Interviewer: The target is the pyrin domain of human apoptosis-associated speck-like protein containing a CARD.

Target sequence: MGRARDAILDALENLTAEELKKFKLKLLSVPLREGYGRIPRGALLSMDALDLTDKLVSFYLETYGAELTANVLRDMGLQEMAGQLQAATHQ

Starting antibody Fv, with heavy (H:) and light (L:) chains each numbered sequentially: VH: QITLKESGPTLVKPTQTLTLTCTFSGFSDDSDVMQISWIRQPPGKALEWLASIWYDDDKKYNPSLKSRLTVTKDTSKNQVVLTMTNMDPVDTATYYCARTRHLIMDYWGQGTLVTVSS VL: DIQMTQSPSSLSTSVGDRVTITCRASQDISKHLAWYQQKPGKAPKLLIYDTSILQSGVASRFSGSGSGTDFTFTISSLQPEDVATYFCQQYLLLPPTFGQGTKLEIK

The two are predicted to dock like this:
Amino acid sequence: MGRARDAILDALENLTAEELKKFKLKLLSVPLREGYGRIPRGALLSMDALDLTDKLVSFYLETYGAELTANVLRDMGLQEMAGQLQAATHQ
Amino acid sequence: QITLKESGPTLVKPTQTLTLTCTFSGFSDDSDVMQISWIRQPPGKALEWLASIWYDDDKKYNPSLKSRLTVTKDTSKNQVVLTMTNMDPVDTATYYCARTRHLIMDYWGQGTLVTVSS
Amino acid sequence: DIQMTQSPSSLSTSVGDRVTITCRASQDISKHLAWYQQKPGKAPKLLIYDTSILQSGVASRFSGSGSGTDFTFTISSLQPEDVATYFCQQYLLLPPTFGQGTKLEIK
């Protein structure tokens, strides 16, 4: 059993600093399902991979948090990493 | 300790407007989204979501009741206020406020029974 | 609106028994389902979210499973303090909606 939180963290920890910055910027504009709130820009910019993982889970819960993370990675062209994340959280 | 408490009238006459206040405390994390929801439960019946208000003042209402509901917040007082117009006996219920993580209610107030009768 | 239908409406069983409650959604809700416990005269308490994730502080005898439209809530060994009404809730789409509840009693 892979936990969604651990899968998100693994993906984000494998990003370079430049990729993590791009991830945060794309997260600010990614389409959200109705009823979800967007993480404030000010909170987001200073986060490392661990902080960001915790925030994604607290804001979006595990299932949607993983889906959203994969969507952003895919938008960045990181298809293999997005697929690995989705496979790890598939249940 | 996160706590929420509902306050307001317990008896309302038909056609009157109900105003309920949710006072909360123990919100400890500035990065957590303050989301408060109002939910009601008629005696012996299912819970019904009424409205939610998000940290950025975004508001969502149950479509079946939207014309009758208004939710507002006063951050300086840690309060959220629900207003429901044109009350009817079928609106008799226990009304709860709850802290919300995307529409799941992880902390609830004790609830307040509102009876609507002549 | 997505309708949530629980089964059974009530259940009477013995301390130590395995309890199973089901919840069916009128359309695919993926894993966006929560379970609540409500004791008489008290507010609901969140037990499980995202189908199977236990809320912090919830006893390990509670579990959930399912996906799509069919979901199951299980108490592995019923305790006296588990006497309550249990509700499922979907949160895939607005409005979030609740099952009618299952009243659990001890024989």

Designer: Every structure and outcome here comes from a computational prediction, not from an experiment.

Interviewer: Is predicted binding gained or reduced with H:Ser31Asp + H:Thr100Asp?

Designer: Reduced, so the starting design remains the incumbent. H:Ser31 only grazes target Lys55, and neither H:Thr100 nor either new aspartate holds a steady contact. H:Asp32 gains a salt bridge to Lys55, while H:Trp54 shifts from target Gly35 to Gly37. These contacts don't explain the decline.

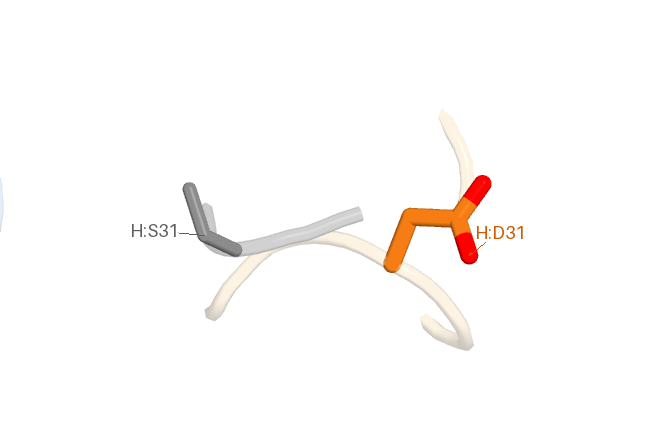
H:Ser31Asp, with the old binder overlaid on the new pose, the old side chain gray and the new orange; target residues, blue in other close-ups, are too distant to draw. The close-ups each come from a single predicted structure, whose polar contacts are dashed; a bond that most other predictions lack is treated as absent in the text.

Interviewer: Is modelled binding preserved, improved or reduced following H:Val33Gly + L:Lys31Asn?

Designer: Greatly reduced. H:Val33 rests against target Phe59, whereas glycine only brushes it and Ser58. L:Asn31 sits more firmly against target Thr63 than the lysine does, but L:His32 loses its contact there, and H:Tyr55 leaves target Pro40. Lost packing may outweigh the polar bonds gained elsewhere, though neither mutation can be singled out.

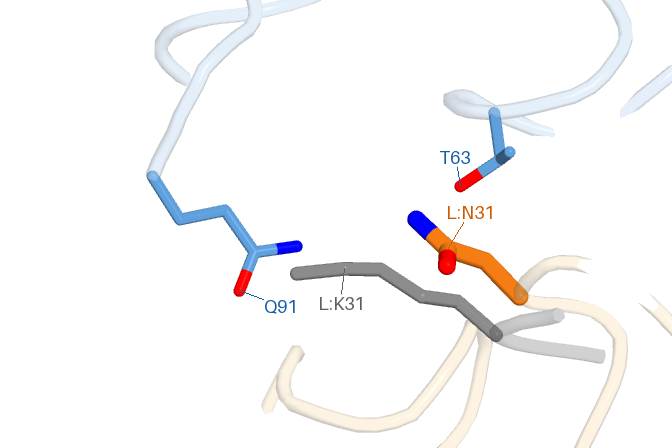
L:Lys31Asn, with target Thr63 and Gln91.

Interviewer: Is L:Asp50Val + L:Leu94Arg expected to increase affinity?

Designer: No; a large decrease is expected. L:Asp50 hydrogen-bonds to the backbone of target Glu62 and Thr63 and to the Thr63 side chain, while L:Leu94 lies against target Glu34 and Gly35. The mutant cannot be placed reliably on the target. Valine's side chain cannot make those bonds, which may matter, but the arginine could also be responsible.

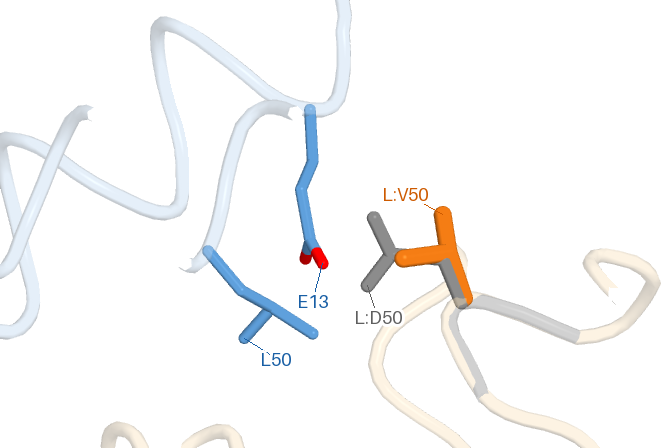
L:Asp50Val, with the old binder overlaid on the new pose and target Glu13 and Leu50 drawn.

Interviewer: Does H:Tyr55Glu bring a predicted gain or reduction in binding?

Designer: A reduction. The tyrosine hydrogen-bonds to the backbone of target Arg38 and leans on Pro40. Glutamate keeps no steady contact, plausibly because it lacks both the ring and the hydroxyl. H:Trp54, L:His32 and L:Leu94 also lose some packing, although H:Asp32 gains a salt bridge to target Lys55.

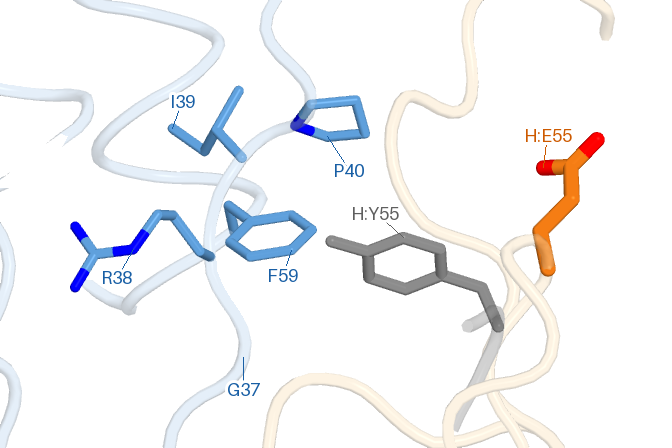
H:Tyr55Glu, with target Gly37, Arg38, Ile39, Pro40 and Phe59.

Interviewer: Following H:Arg101Val + L:Asp50Gln, is computed binding preserved, improved or reduced?

Designer: Sharply reduced. In the incumbent, H:Arg101 hydrogen-bonds to the backbone of target Val57 and lies along Leu61. Valine cannot supply that bond, and glutamine is longer than the aspartate that holds target Glu62 and Thr63. Either change might disrupt the fit, but there is no trustworthy pose to show how.

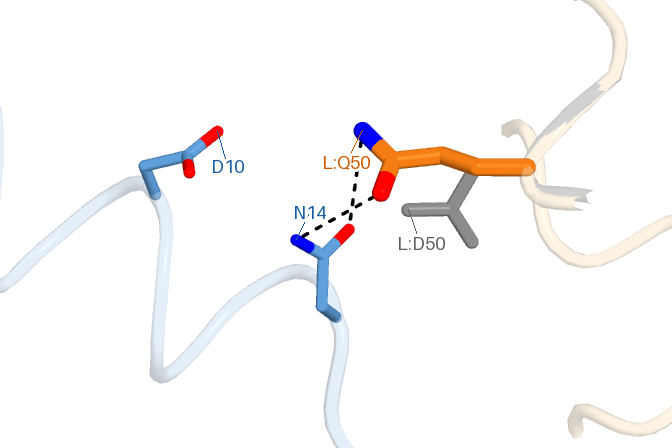
L:Asp50Gln, with the old binder overlaid on the new pose and target Asp10 and Asn14 drawn.

Interviewer: Should we expect higher affinity from H:Arg101Thr + L:Tyr49His?

Designer: No; predicted affinity probably falls. Both new residues still touch target Leu61, but the arginine's bond to the Val57 backbone disappears, as do the tyrosine's bond and packing with Glu62. H:Tyr55 also loses its bond to target Arg38. The shorter side chains seem to cover the leucine without reaching the polar groups around it.

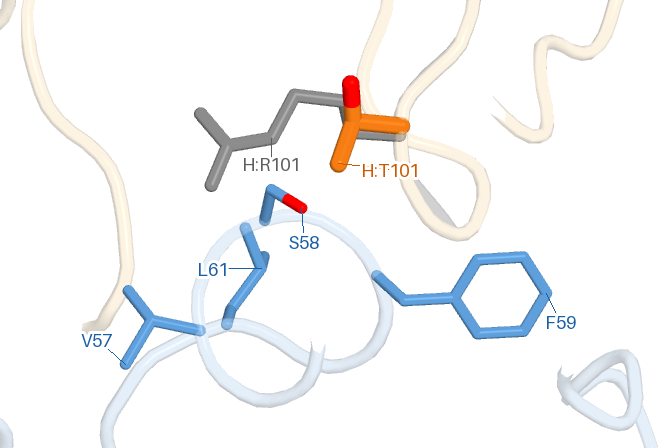
H:Arg101Thr, with target Val57, Ser58, Phe59 and Leu61.

Interviewer: Is modelled binding gained or reduced with H:Trp54Thr + H:Arg101Tyr?

Designer: Reduced by a wide margin. H:Trp54 lies over target Gly35, where the absence of a side chain lets a flat ring approach the backbone. Threonine offers much less surface, and tyrosine replaces the flexible arginine that reaches target Val57. No dependable pose emerges, so the cause stays uncertain.

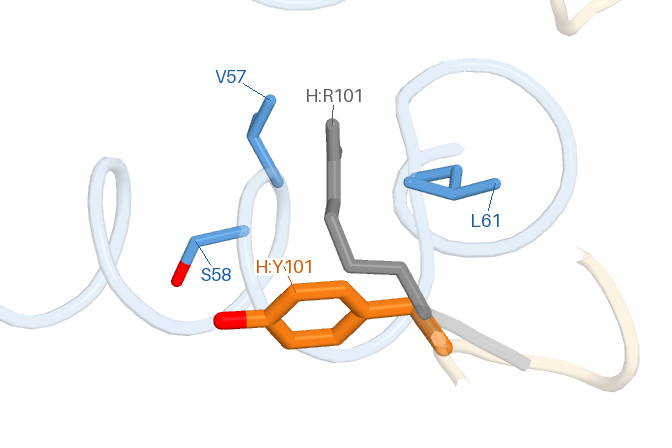
H:Arg101Tyr, with target Val57, Ser58 and Leu61.

Interviewer: Does H:Lys60Asn preserve, improve or reduce predicted binding?

Designer: It reduces it. The lysine just skims target Glu34, and the asparagine just skims Gly35. H:Trp54 and H:Arg101 add contacts, but L:Tyr49 loses its hold on target Glu62. Removing a positive charge near Glu34 may cost some attraction, though such marginal contacts are weak evidence.

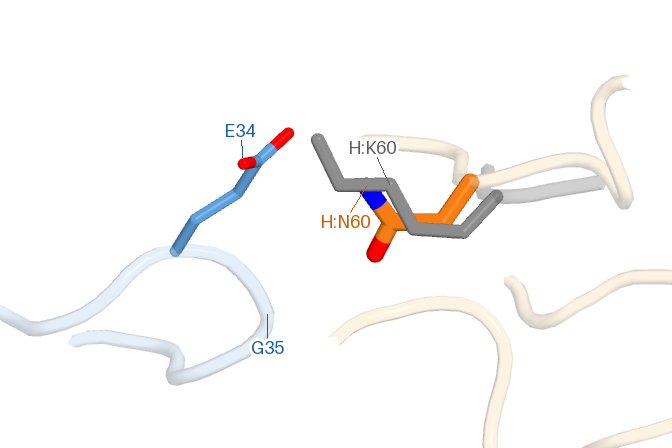
H:Lys60Asn, with target Glu34 and Gly35.

Interviewer: Is H:Ile104Leu expected to raise affinity?

Designer: No; essentially no change is expected, and the starting design is still the incumbent. Both isomers meet target Leu61, suggesting that either hydrophobic shape serves. H:Tyr55 loses its contacts with target Arg38 and Pro40, perhaps offset by H:Val33 reaching Pro40 and by new bonds from H:Arg101 and H:His102 to the target backbone.

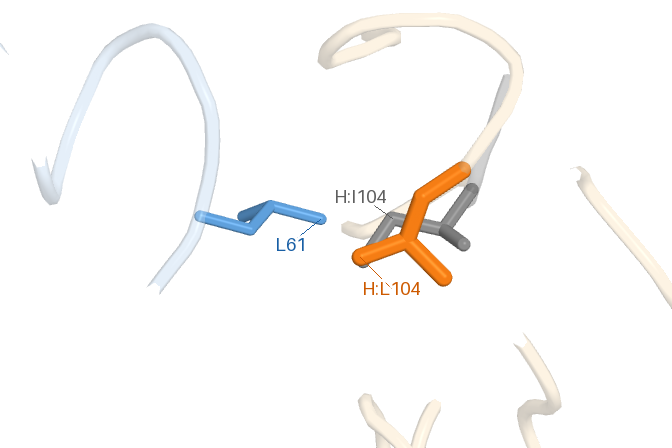
H:Ile104Leu, with target Leu61.

Interviewer: Is computed binding gained or reduced with H:His102Ala?

Designer: Gained, and this mutant becomes the incumbent. Histidine hydrogen-bonds to the backbone of target Gly35 and touches Tyr36. Alanine gives up the bond but nestles among target Tyr36, Tyr60 and Leu61. I infer that this largely hydrophobic spot accommodates a small residue better than a polar ring, even at the price of a hydrogen bond.

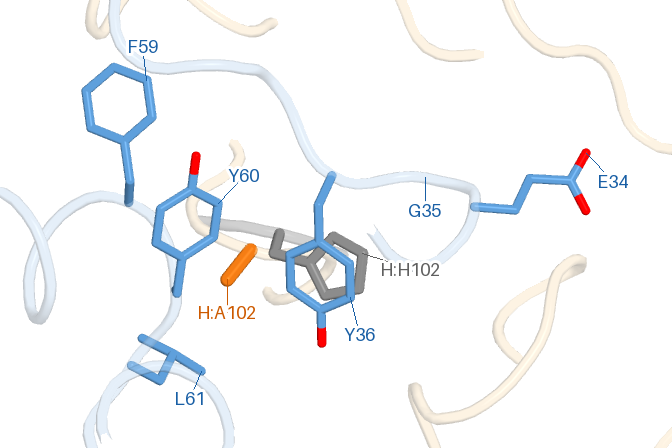
H:His102Ala, with target Glu34, Gly35, Tyr36, Phe59, Tyr60 and Leu61.

Interviewer: Is predicted binding preserved, improved or reduced following L:His32Phe + L:Leu92Trp?

Designer: Improved, so both join H:Ala102 in the incumbent. Phenylalanine gives up histidine's hydrogen bond to target Arg33 and its contact with Thr63, but stays against Arg33 and Tyr64. Tryptophan keeps leucine's packing with Arg33 and adds a backbone hydrogen bond to it, while L:Leu94 slips off target Gly35. Broad aromatic faces suit arginine's flat, charged group, which may explain the gain, but the credit belongs to the pair.

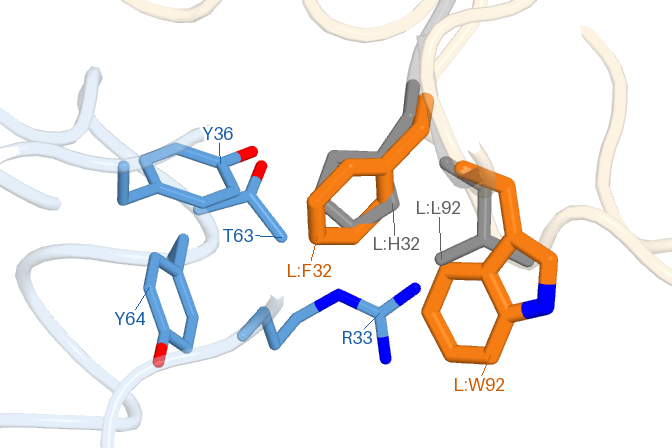
L:His32Phe + L:Leu92Trp, with target Arg33, Tyr36, Thr63 and Tyr64.

Interviewer: Would you expect H:Met34Glu to increase affinity?

Designer: No; it is predicted to stay about level, and the incumbent stands. Methionine has no steady target contact, whereas glutamate hydrogen-bonds to target Ser58 and meets Phe59. H:Asp30 gains a salt bridge to target Lys55, but H:Val33 loses Phe59. That loss, or the cost of stripping water from a carboxylate, may cancel the additions.

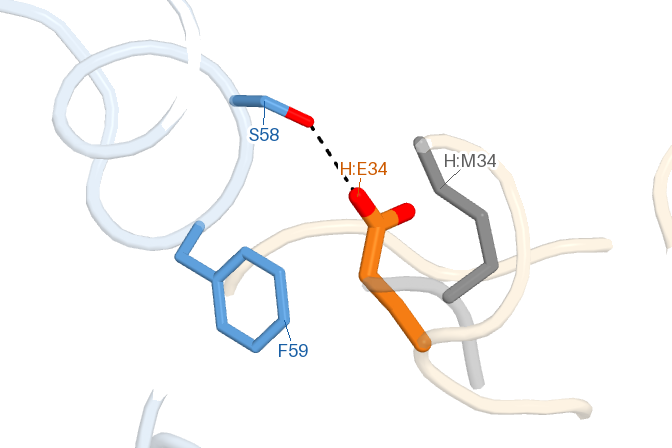
H:Met34Glu, with target Ser58 and Phe59.

Interviewer: With H:Ala102Gly + L:Thr51Ala, is modelled binding gained or reduced?

Designer: Slightly gained, and both are carried forward. Glycine trades alanine's packing for glancing contacts with target Tyr36, Phe59 and Leu61, while neighbouring H:Leu103 settles against Tyr36. Neither L:Thr51 nor its replacement steadily touches the target. Glycine may let the heavy-chain loop adjust, but an indirect effect of the light-chain mutation is also possible.

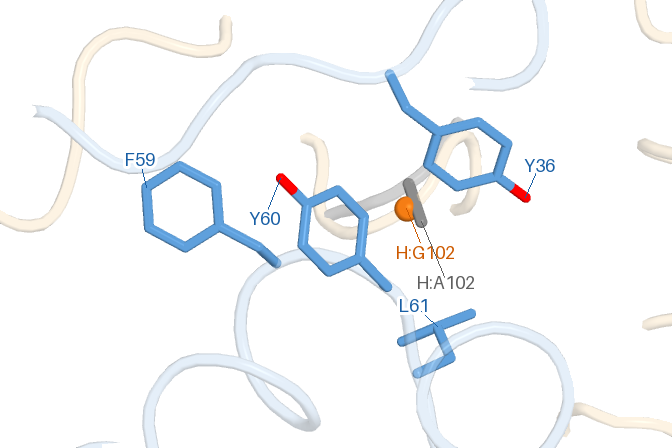
H:Ala102Gly, with target Tyr36, Phe59, Tyr60 and Leu61.

Interviewer: Is computed binding preserved, improved or reduced by H:Val33Gly alone?

Designer: Preserved, and the incumbent keeps its valine. Here H:Val33 has no steady contact to lose, and glycine only grazes target Phe59. H:Trp54 swaps packing for a hydrogen bond to the target Gly35 backbone, and H:Asp32 and H:Gln35 also gain bonds. Because the surrounding design has changed, this doesn't pin the earlier paired loss on L:Lys31Asn.

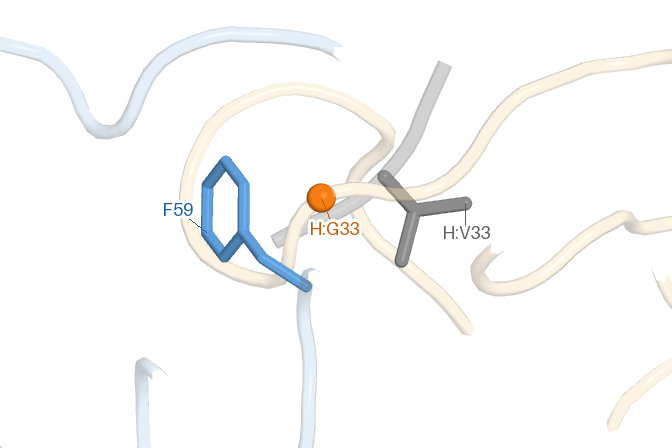
H:Val33Gly, with the old binder overlaid on the new pose and target Phe59 drawn.

Interviewer: Is H:Ile36Val expected to increase affinity?

Designer: No; little change is expected, so the incumbent stays. Neither residue engages the target steadily, which may be why trimming one carbon is tolerated. A new bond from L:Lys31 to the backbone of target Gln91 brings no evident benefit.

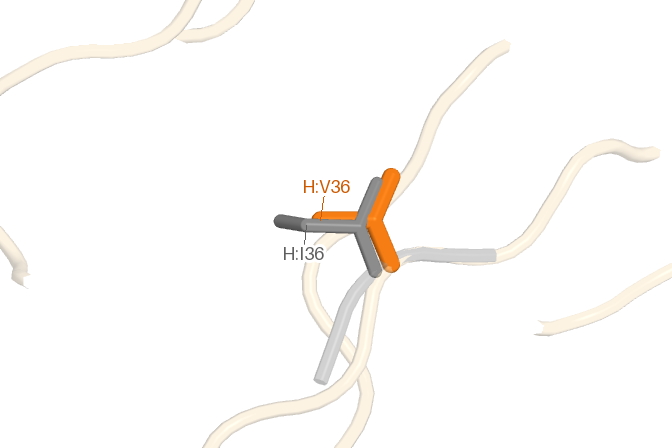
H:Ile36Val, with no target residue near enough to draw.

Interviewer: Which design is best overall?

Designer: The one carrying H:His102Gly + L:His32Phe + L:Thr51Ala + L:Leu92Trp. It is predicted to bind far better than the start, with a confidently modelled interface.

Final sequence: VH: QITLKESGPTLVKPTQTLTLTCTFSGFSDDSDVMQISWIRQPPGKALEWLASIWYDDDKKYNPSLKSRLTVTKDTSKNQVVLTMTNMDPVDTATYYCARTRGLIMDYWGQGTLVTVSS VL: DIQMTQSPSSLSTSVGDRVTITCRASQDISKFLAWYQQKPGKAPKLLIYDASILQSGVASRFSGSGSGTDFTFTISSLQPEDVATYFCQQYWLLPPTFGQGTKLEIK

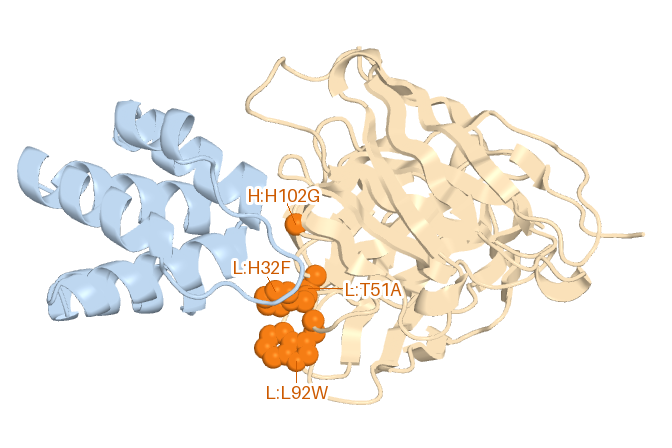
The whole final complex, with the target pale blue, the binder pale orange and the side chains that differ from the start as orange spheres.

Interviewer: What does this target want from a binder?

Designer: The predictions favor a small residue at H:102, alanine or glycine, near target Tyr36 and Leu61, and the aromatic pair L:Phe32 and L:Trp92 against target Arg33. Target Leu61 is covered by H:Arg101, L:Tyr49, L:Tyr91 and a hydrophobic residue at H:104, where isoleucine and leucine do about equally well. Along the target's loop, H:Trp54 meets Gly35, H:Leu103 meets Gly35 and Tyr36, and L:Leu94 meets Glu34.

The favored design also bonds to the target's backbone, through H:Tyr55 at Arg38, H:Arg101 at Val57, and L:Asp50 at Glu62 and Thr63, despite the like charge of Glu62. H:Asp32 adds a salt bridge to target Lys55.

The predictions argue against H:Tyr55Glu and H:Lys60Asn. They also suggest caution in replacing H:Trp54, H:Arg101, L:Asp50 or L:Leu94, and more tentatively L:Tyr49, although that evidence comes only from paired mutations. Overall, they appear to favor a close fit around target Arg33, Tyr36 and Leu61 over simply adding polar contacts.